# Fitting a minibinder to the cluster loops of a Rieske protein

How do you grip a surface made largely of loops, where exposed backbone and polar histidines lie beside small hydrophobic patches? A binder must cover the oily parts while finding partners for the polar groups it takes away from water. That is the problem posed by this site on a Rieske (2Fe-2S) protein from Planctomycetota.

Target sequence: MAAVNLIEATAVPTGQAAEVVANGRIFAVFNVDGQFRVIDGICPHAGGPLGKGMLRGNIVTCPWHGWQFNVESGHHCLNQRLCQKTYDSRVENNQVVIDLE

The starting binder, 93 residues long: SLRRRRQYRIAKGLEAEAKSFVERWLRRFSKNPRDIYLDVFIEVSGKYVSVEVEARAKKMSTIRKRELFKAVRRKFAGVRKYGVEVNLIMLPD

Computed backbone of the complex, before any changes:
Amino acid sequence: MAAVNLIEATAVPTGQAAEVVANGRIFAVFNVDGQFRVIDGICPHAGGPLGKGMLRGNIVTCPWHGWQFNVESGHHCLNQRLCQKTYDSRVENNQVVIDLE
Amino acid sequence: SLRRRRQYRIAKGLEAEAKSFVERWLRRFSKNPRDIYLDVFIEVSGKYVSVEVEARAKKMSTIRKRELFKAVRRKFAGVRKYGVEVNLIMLPD
């Protein structure tokens, strides 16, 4: 496992989302009341950018077709069989950090 | 309406092509046909009538998924002017 710095924590204020490209992958980073949630940033529908979606509480809405996901669990809100990969994150030295395999 | 019926006819005519395009793409990287699931259906969403291709392939990398999403978008970009789109849904492995 390797630690990857995704984005400065202060660059993602509470209630905001960001798209981050790191290690050849796209991540979506969300600040939910001081808790940073990280999921795979590519919506399973048409590949829309979840990190550019609207965040309300734990729910992100994809800007392309309005699919909604819980950013903590990764699950699509209406079809629980659809689930984005989630990544445990931490803040170190003002960076949102995940561990990649 | 006349416009909606035209959209449906165009979408219906694309189902086989859309499914075949995704299948051919997936077979380049998944040689065992048992590792591939495909289905296709039509959905109406706002302004568009959409051909939805549902796909699953075992052990497909994130990079390849991104490439397939892009390939589908490029292949069928020209039908959007008729109020039709072709979308890929990548089901979890």

Every structure and binding outcome here comes from computation, and none has been measured. Each step edits the best design so far, called the parent, and is compared with it.

## 1. Position 88

What happens with Leu88→Phe, in the binder's third strand? Predicted affinity is lower, and the parent stays. Leu88 makes a backbone-to-backbone hydrogen bond with the target's Ala46, whereas the variant cannot be placed reliably on the target. Phenylalanine has the same backbone groups, so its bulky ring may be disturbing how the strand sits.

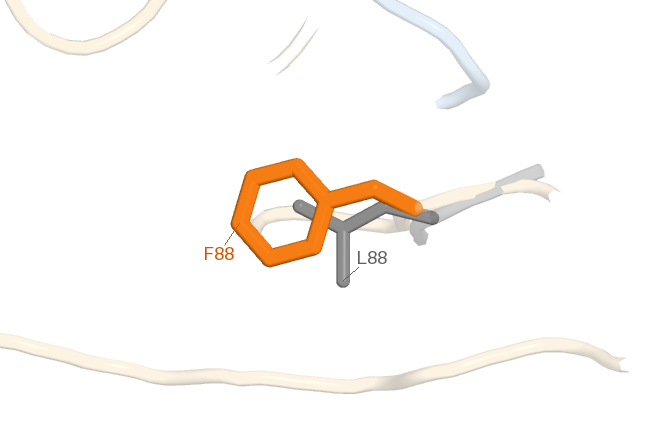
Leu88→Phe, with the old side chain gray and the new one orange; target residues, blue in close-ups, are too distant to appear here. Here and below, any dashes link polar atoms that lie close in one sampled model; the discussion ignores those that don't recur across predictions.

## 2. Positions 88 and 89

What if neighbors on that strand trade isomers, through Leu88→Ile and Ile89→Leu? The variant scores about level with the parent and is not kept. Ile88 preserves the backbone bond to the target's Ala46, while Leu89 still lies against target His45 and Trp67 and adds Pro44. Binder Thr62 and Ile63 gain contacts too, a reminder that more contacts need not mean higher predicted affinity.

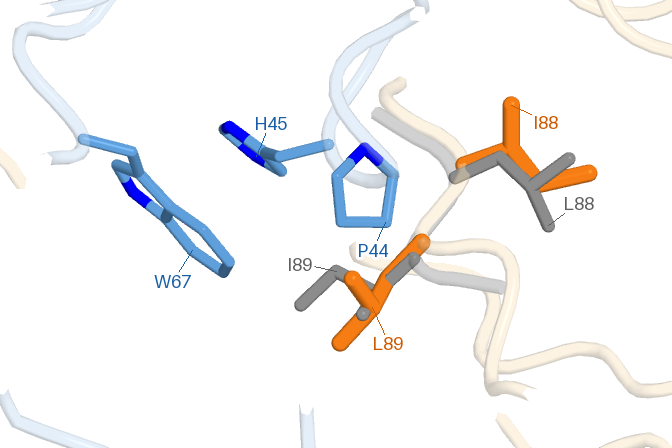
Leu88→Ile and Ile89→Leu, with the target's Pro44, His45 and Trp67.

## 3. Position 66

How does Arg66→His fare in the binder's second helix? It is expected to give a stronger binder, and becomes the parent. Both side chains rest against the target's Ile26 and Ile42. Since the partners are unchanged, a reasonable inference is that a compact, mostly neutral ring suits this hydrophobic patch better than a long, charged chain.

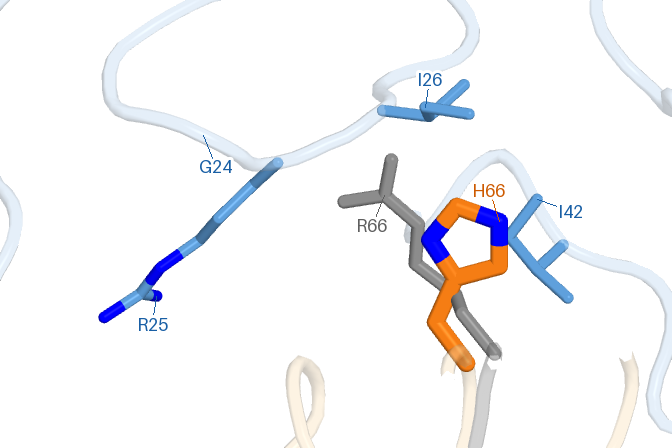
Arg66→His, with the target's Gly24, Arg25, Ile26 and Ile42.

## 4. Positions 91 and 92

What do Leu91→Glu and Pro92→Ala do in the binder's terminal loop? They lower predicted affinity and are dropped. Leu91 only grazes the target's Leu82, while Glu91 settles against it and hydrogen-bonds to the backbone of target Cys83. Binder Lys65 also gains a salt bridge with target Asp40. However, Ala92 gives up proline's packing against target Arg81 and Leu82. That loss, or a floppier loop, may outweigh the gains, though the edits cannot be judged separately.

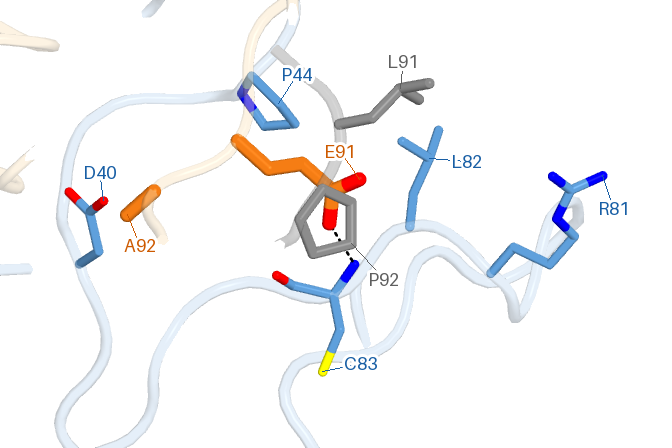
Leu91→Glu and Pro92→Ala, with target residues including Arg81, Leu82 and Cys83.

## 5. Positions 63 and 88

What follows from two polar edits, Ile63→Asn in the second helix and Leu88→Glu in the third strand? The design scores far below the parent. Ile63 ordinarily leans on the target's Arg25 and Leu88 bonds to target Ala46, but the variant has no dependable docked structure. A charge may be costly on a strand lying so close to the target, although either edit could be responsible.

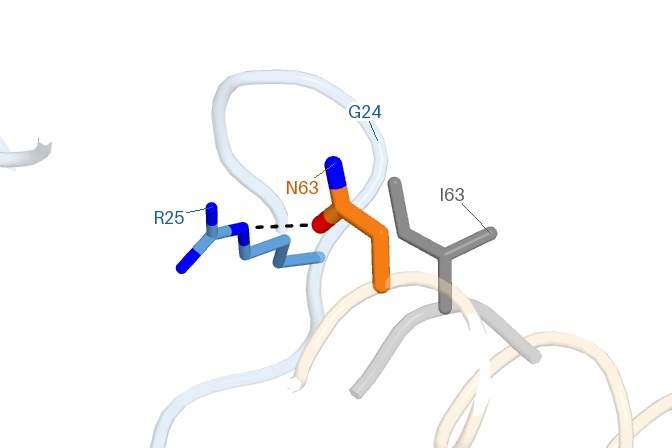
Ile63→Asn, with the target's Gly24 and Arg25.

## 6. Positions 62 and 87

How about longer side chains, with Thr62→Arg in the second helix and Asn87→Gln in the third strand? A much weaker binder is expected, so neither is kept. In the parent, Thr62 brushes the target's Asp40 and Tyr87, and binder Asn87 sits against target Ala46. The variant's placement is uncertain, which leaves crowding as only a guess.

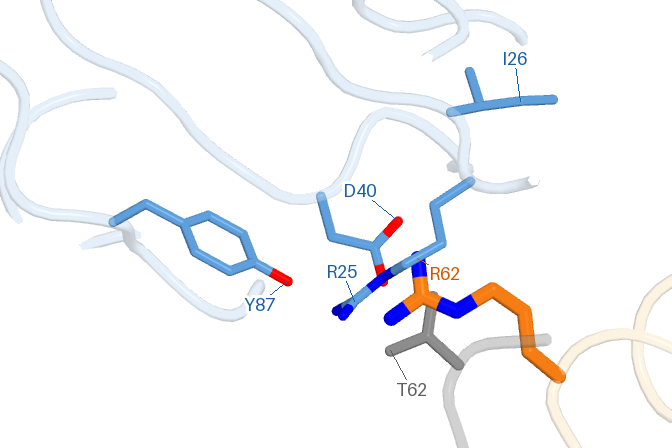
Thr62→Arg, with the target's Arg25, Ile26, Asp40 and Tyr87.

## 7. Position 19

What does a charge reversal in the first helix, Lys19→Glu, bring? Predicted affinity is lower, and lysine stays. Neither residue keeps in contact with the target. Elsewhere, binder Pro92 loses its packing against target Leu82, but the contacts do not reveal how the two changes are linked.

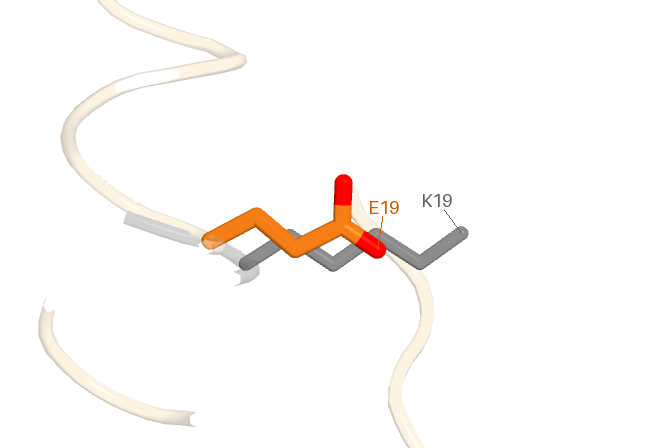
Lys19→Glu, with no target residue near enough to draw.

## 8. Position 73

Where does Arg73→Asn, in the second helix, leave the design? It scores above the parent and replaces it. Arginine hydrogen-bonds to the backbone of the target's Ala46 and lies against target Trp64. Asparagine keeps only the hydrogen bond. A short amide has less freedom to lose on making that bond, which may more than repay the missing packing.

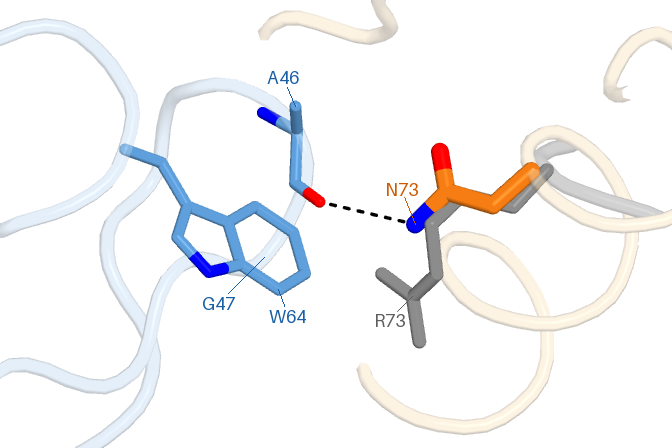
Arg73→Asn, with the target's Ala46, Gly47 and Trp64.

## 9. Positions 69 and 91

What if two hydrophobic residues shrink, with Phe69→Val in the second helix and Leu91→Ala in the terminal loop? Predicted affinity is far lower, and the parent stands. Phe69 spreads across the target's Ile42, Pro44, Ala46 and Gly47, while Leu91 hardly reaches target Leu82. No trustworthy complex emerges for the variant. Losing the broad ring is the likelier cause, but that edit is not tested alone.

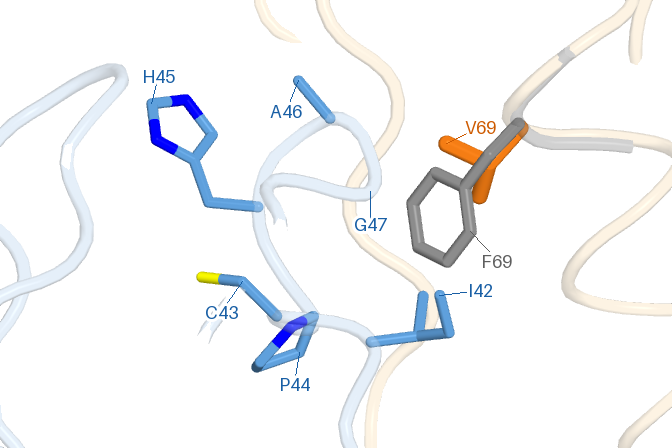
Phe69→Val, overlaid on the parent's pose, with target residues Ile42 through Gly47.

## 10. Positions 52 and 66

How do two amides perform, Glu52→Gln in the second strand and His66→Asn in the second helix? They score far below the parent and are discarded. Glu52 hydrogen-bonds to the target's His45, and His66 covers target Ile26 and Ile42; the new contacts cannot be read with confidence. Glutamine may be a poorer acceptor than glutamate, and asparagine may offer the isoleucines too little surface.

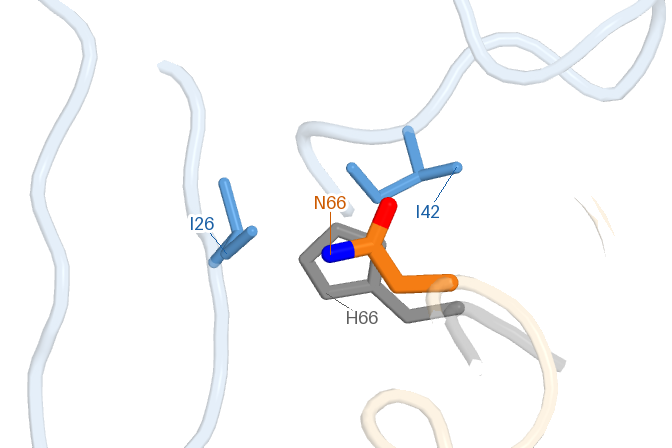
His66→Asn, with the target's Ile26 and Ile42.

## 11. Position 54

What is the effect of Glu54→His, also in the second strand? The variant is expected to be a far weaker binder, so glutamate remains. Neither side chain has a lasting partner on the target, and the contacts leave this large drop unexplained.

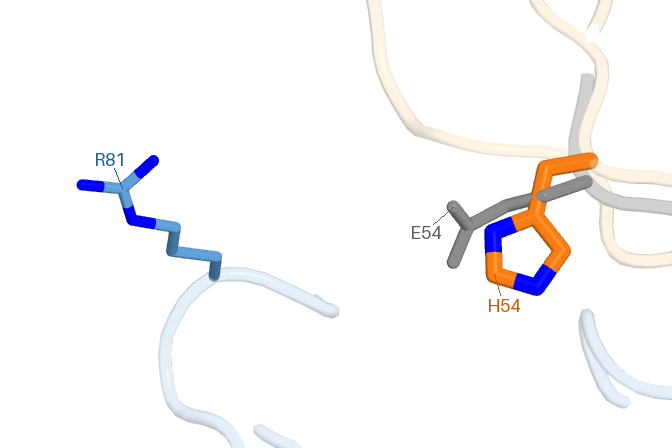
Glu54→His, with the target's Arg81.

## 12. Positions 52 and 85

What if Glu52→Gln is paired with Glu85→Asp in the third strand? Predicted affinity is much lower, and both are set aside. The parent's Glu52 and Glu85 hydrogen-bond to the target's His45 and His65 respectively, while the variant finds no convincing position. One edit removes charge and the other shortens reach, and either might weaken a histidine bond. Glu52→Gln is shared with step 10, which makes it suspect without isolating it.

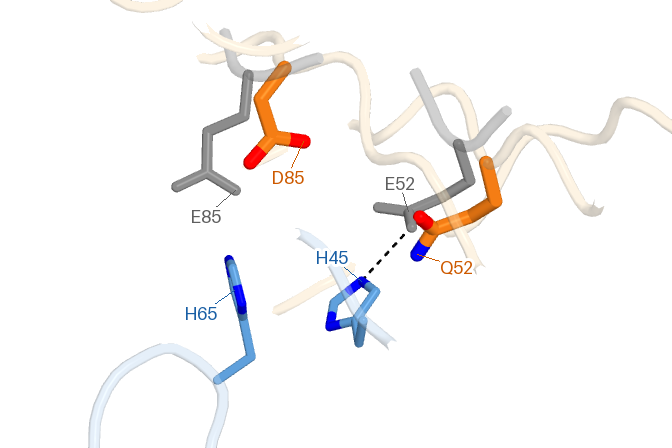
Glu52→Gln and Glu85→Asp, with the target's His45 and His65.

## 13. Positions 45 and 82

What comes of Ser45→Gln in the first strand with Tyr82→Glu in the second helix? Predicted affinity is higher, and both pass into the parent. Binder Ser45 has no regular target contact, whereas the longer Gln45 just reaches the target's His45 and His65. Binder position 82 has no steady partner before or after. The light polar contact may help, but the credit belongs to the pair.

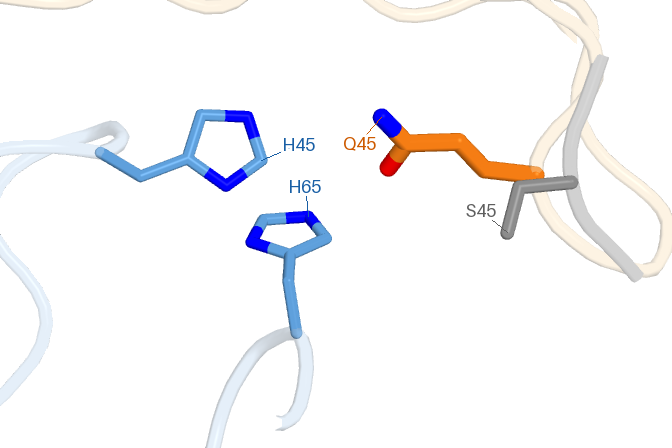
Binder Ser45→Gln, with the target's His45 and His65.

## 14. Position 85

How does the third strand respond to Glu85→Ile? The design scores far below the parent and is not kept. Glutamate's hydrogen bond to the target's His65 gives way to a glancing touch, since isoleucine's side chain cannot form one. Binder Asn87 gains a hydrogen bond to target His45, apparently too little to compensate. This single edit suggests that His65 needs its polar partner.

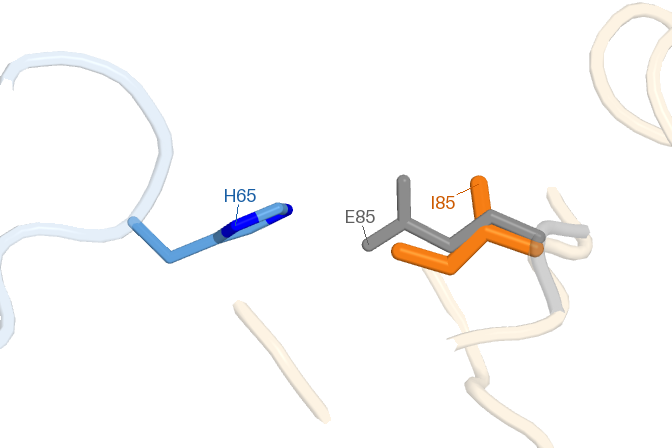
Glu85→Ile, with the target's His65.

## 15. Position 43

What about Glu43→Val in the first strand? A weaker binder is predicted, and the parent is unchanged. Valine generally suits strands, and neither residue holds a contact with the target, so the interface offers no explanation.

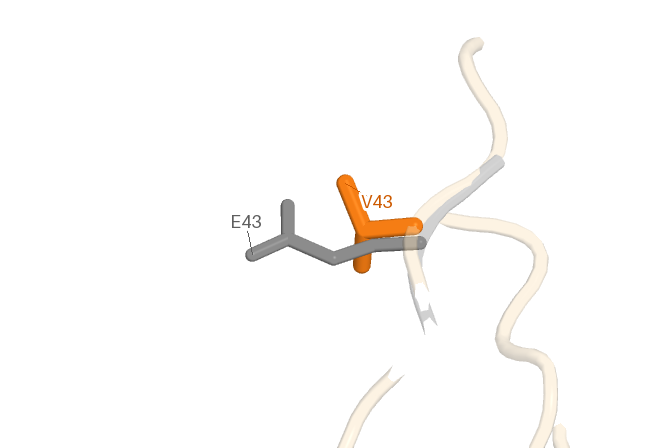
Glu43→Val, with no target residue within drawing distance.

## 16. Positions 15 and 62

How do Glu15→Met in the first helix and Thr62→Ser in the second compare with the parent? Together they score above it and are carried forward. Neither residue at position 15 engages the target consistently, and Ser62 skims the target's Arg25 and Asp40 just as threonine does. The contacts do not say which edit helps, or why.

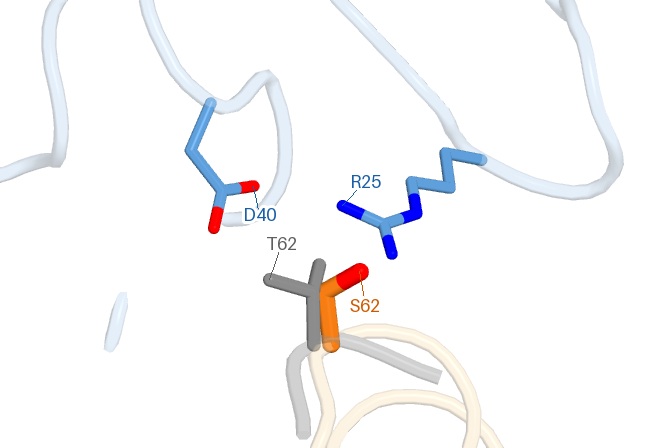
Thr62→Ser, with the target's Arg25 and Asp40.

## 17. Positions 54 and 73

What results from Glu54→Gln in the second strand with Asn73→Phe in the second helix? Predicted affinity is far lower, and neither is adopted. The variant lacks a reliable bound arrangement. Phenylalanine's ring cannot reproduce Asn73's hydrogen bond to the backbone of target Ala46, but step 11 shows that position 54 is sensitive even without a steady contact, so either edit may contribute.

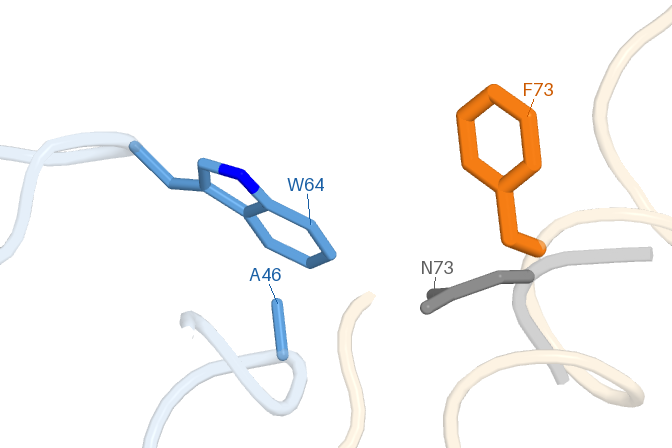
Asn73→Phe, with the target's Ala46 and Trp64.

## What this target wants

The best design is the parent from step 16, with predicted affinity far higher than at the start and a confidently modelled interface. It carries Glu15→Met, Ser45→Gln, Thr62→Ser, Arg66→His, Arg73→Asn and Tyr82→Glu.

Final sequence: SLRRRRQYRIAKGLMAEAKSFVERWLRRFSKNPRDIYLDVFIEVQGKYVSVEVEARAKKMSSIRKHELFKAVNRKFAGVRKEGVEVNLIMLPD

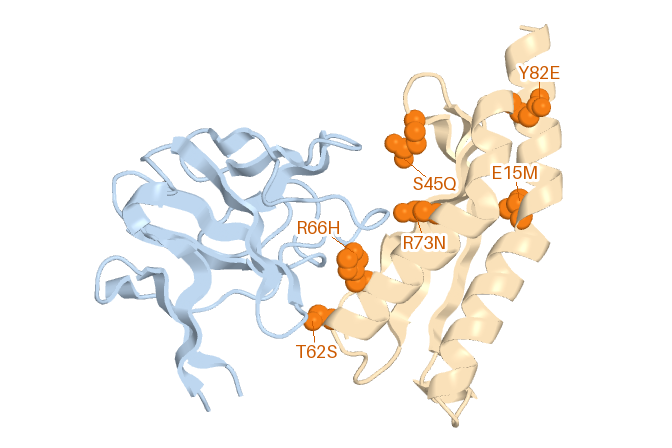
The whole final complex, with the target pale blue, the binder pale orange and side chains that differ from the start as orange spheres.

The predictions favor a binder strand that pairs with the target's loop backbone, with Leu88 bonding to target Ala46 and Met90 to target Pro44. Alongside, binder Asn87 and Ile89 pack around target His45, and Pro92 meets target Leu82. Position 88 appears to accept leucine or isoleucine, while phenylalanine is disfavored.

For the target's His45 and His65, the favored partners are glutamates at binder positions 52 and 85, with the clearest evidence at 85. Along the second helix, the predictions favor Ile63 against target Gly24 and Arg25, a compact histidine at 66 over target Ile26 and Ile42, a broad phenylalanine at 69 across the loop, and a short hydrogen-bonding asparagine at 73.

They argue against a hydrophobic replacement for binder Glu85 and, on the less direct evidence of paired edits, against shrinking Phe69, charging position 88 or removing Pro92. They also favor keeping binder Lys19, Glu43 and Glu54: a residue without a steady target contact is not necessarily free to change.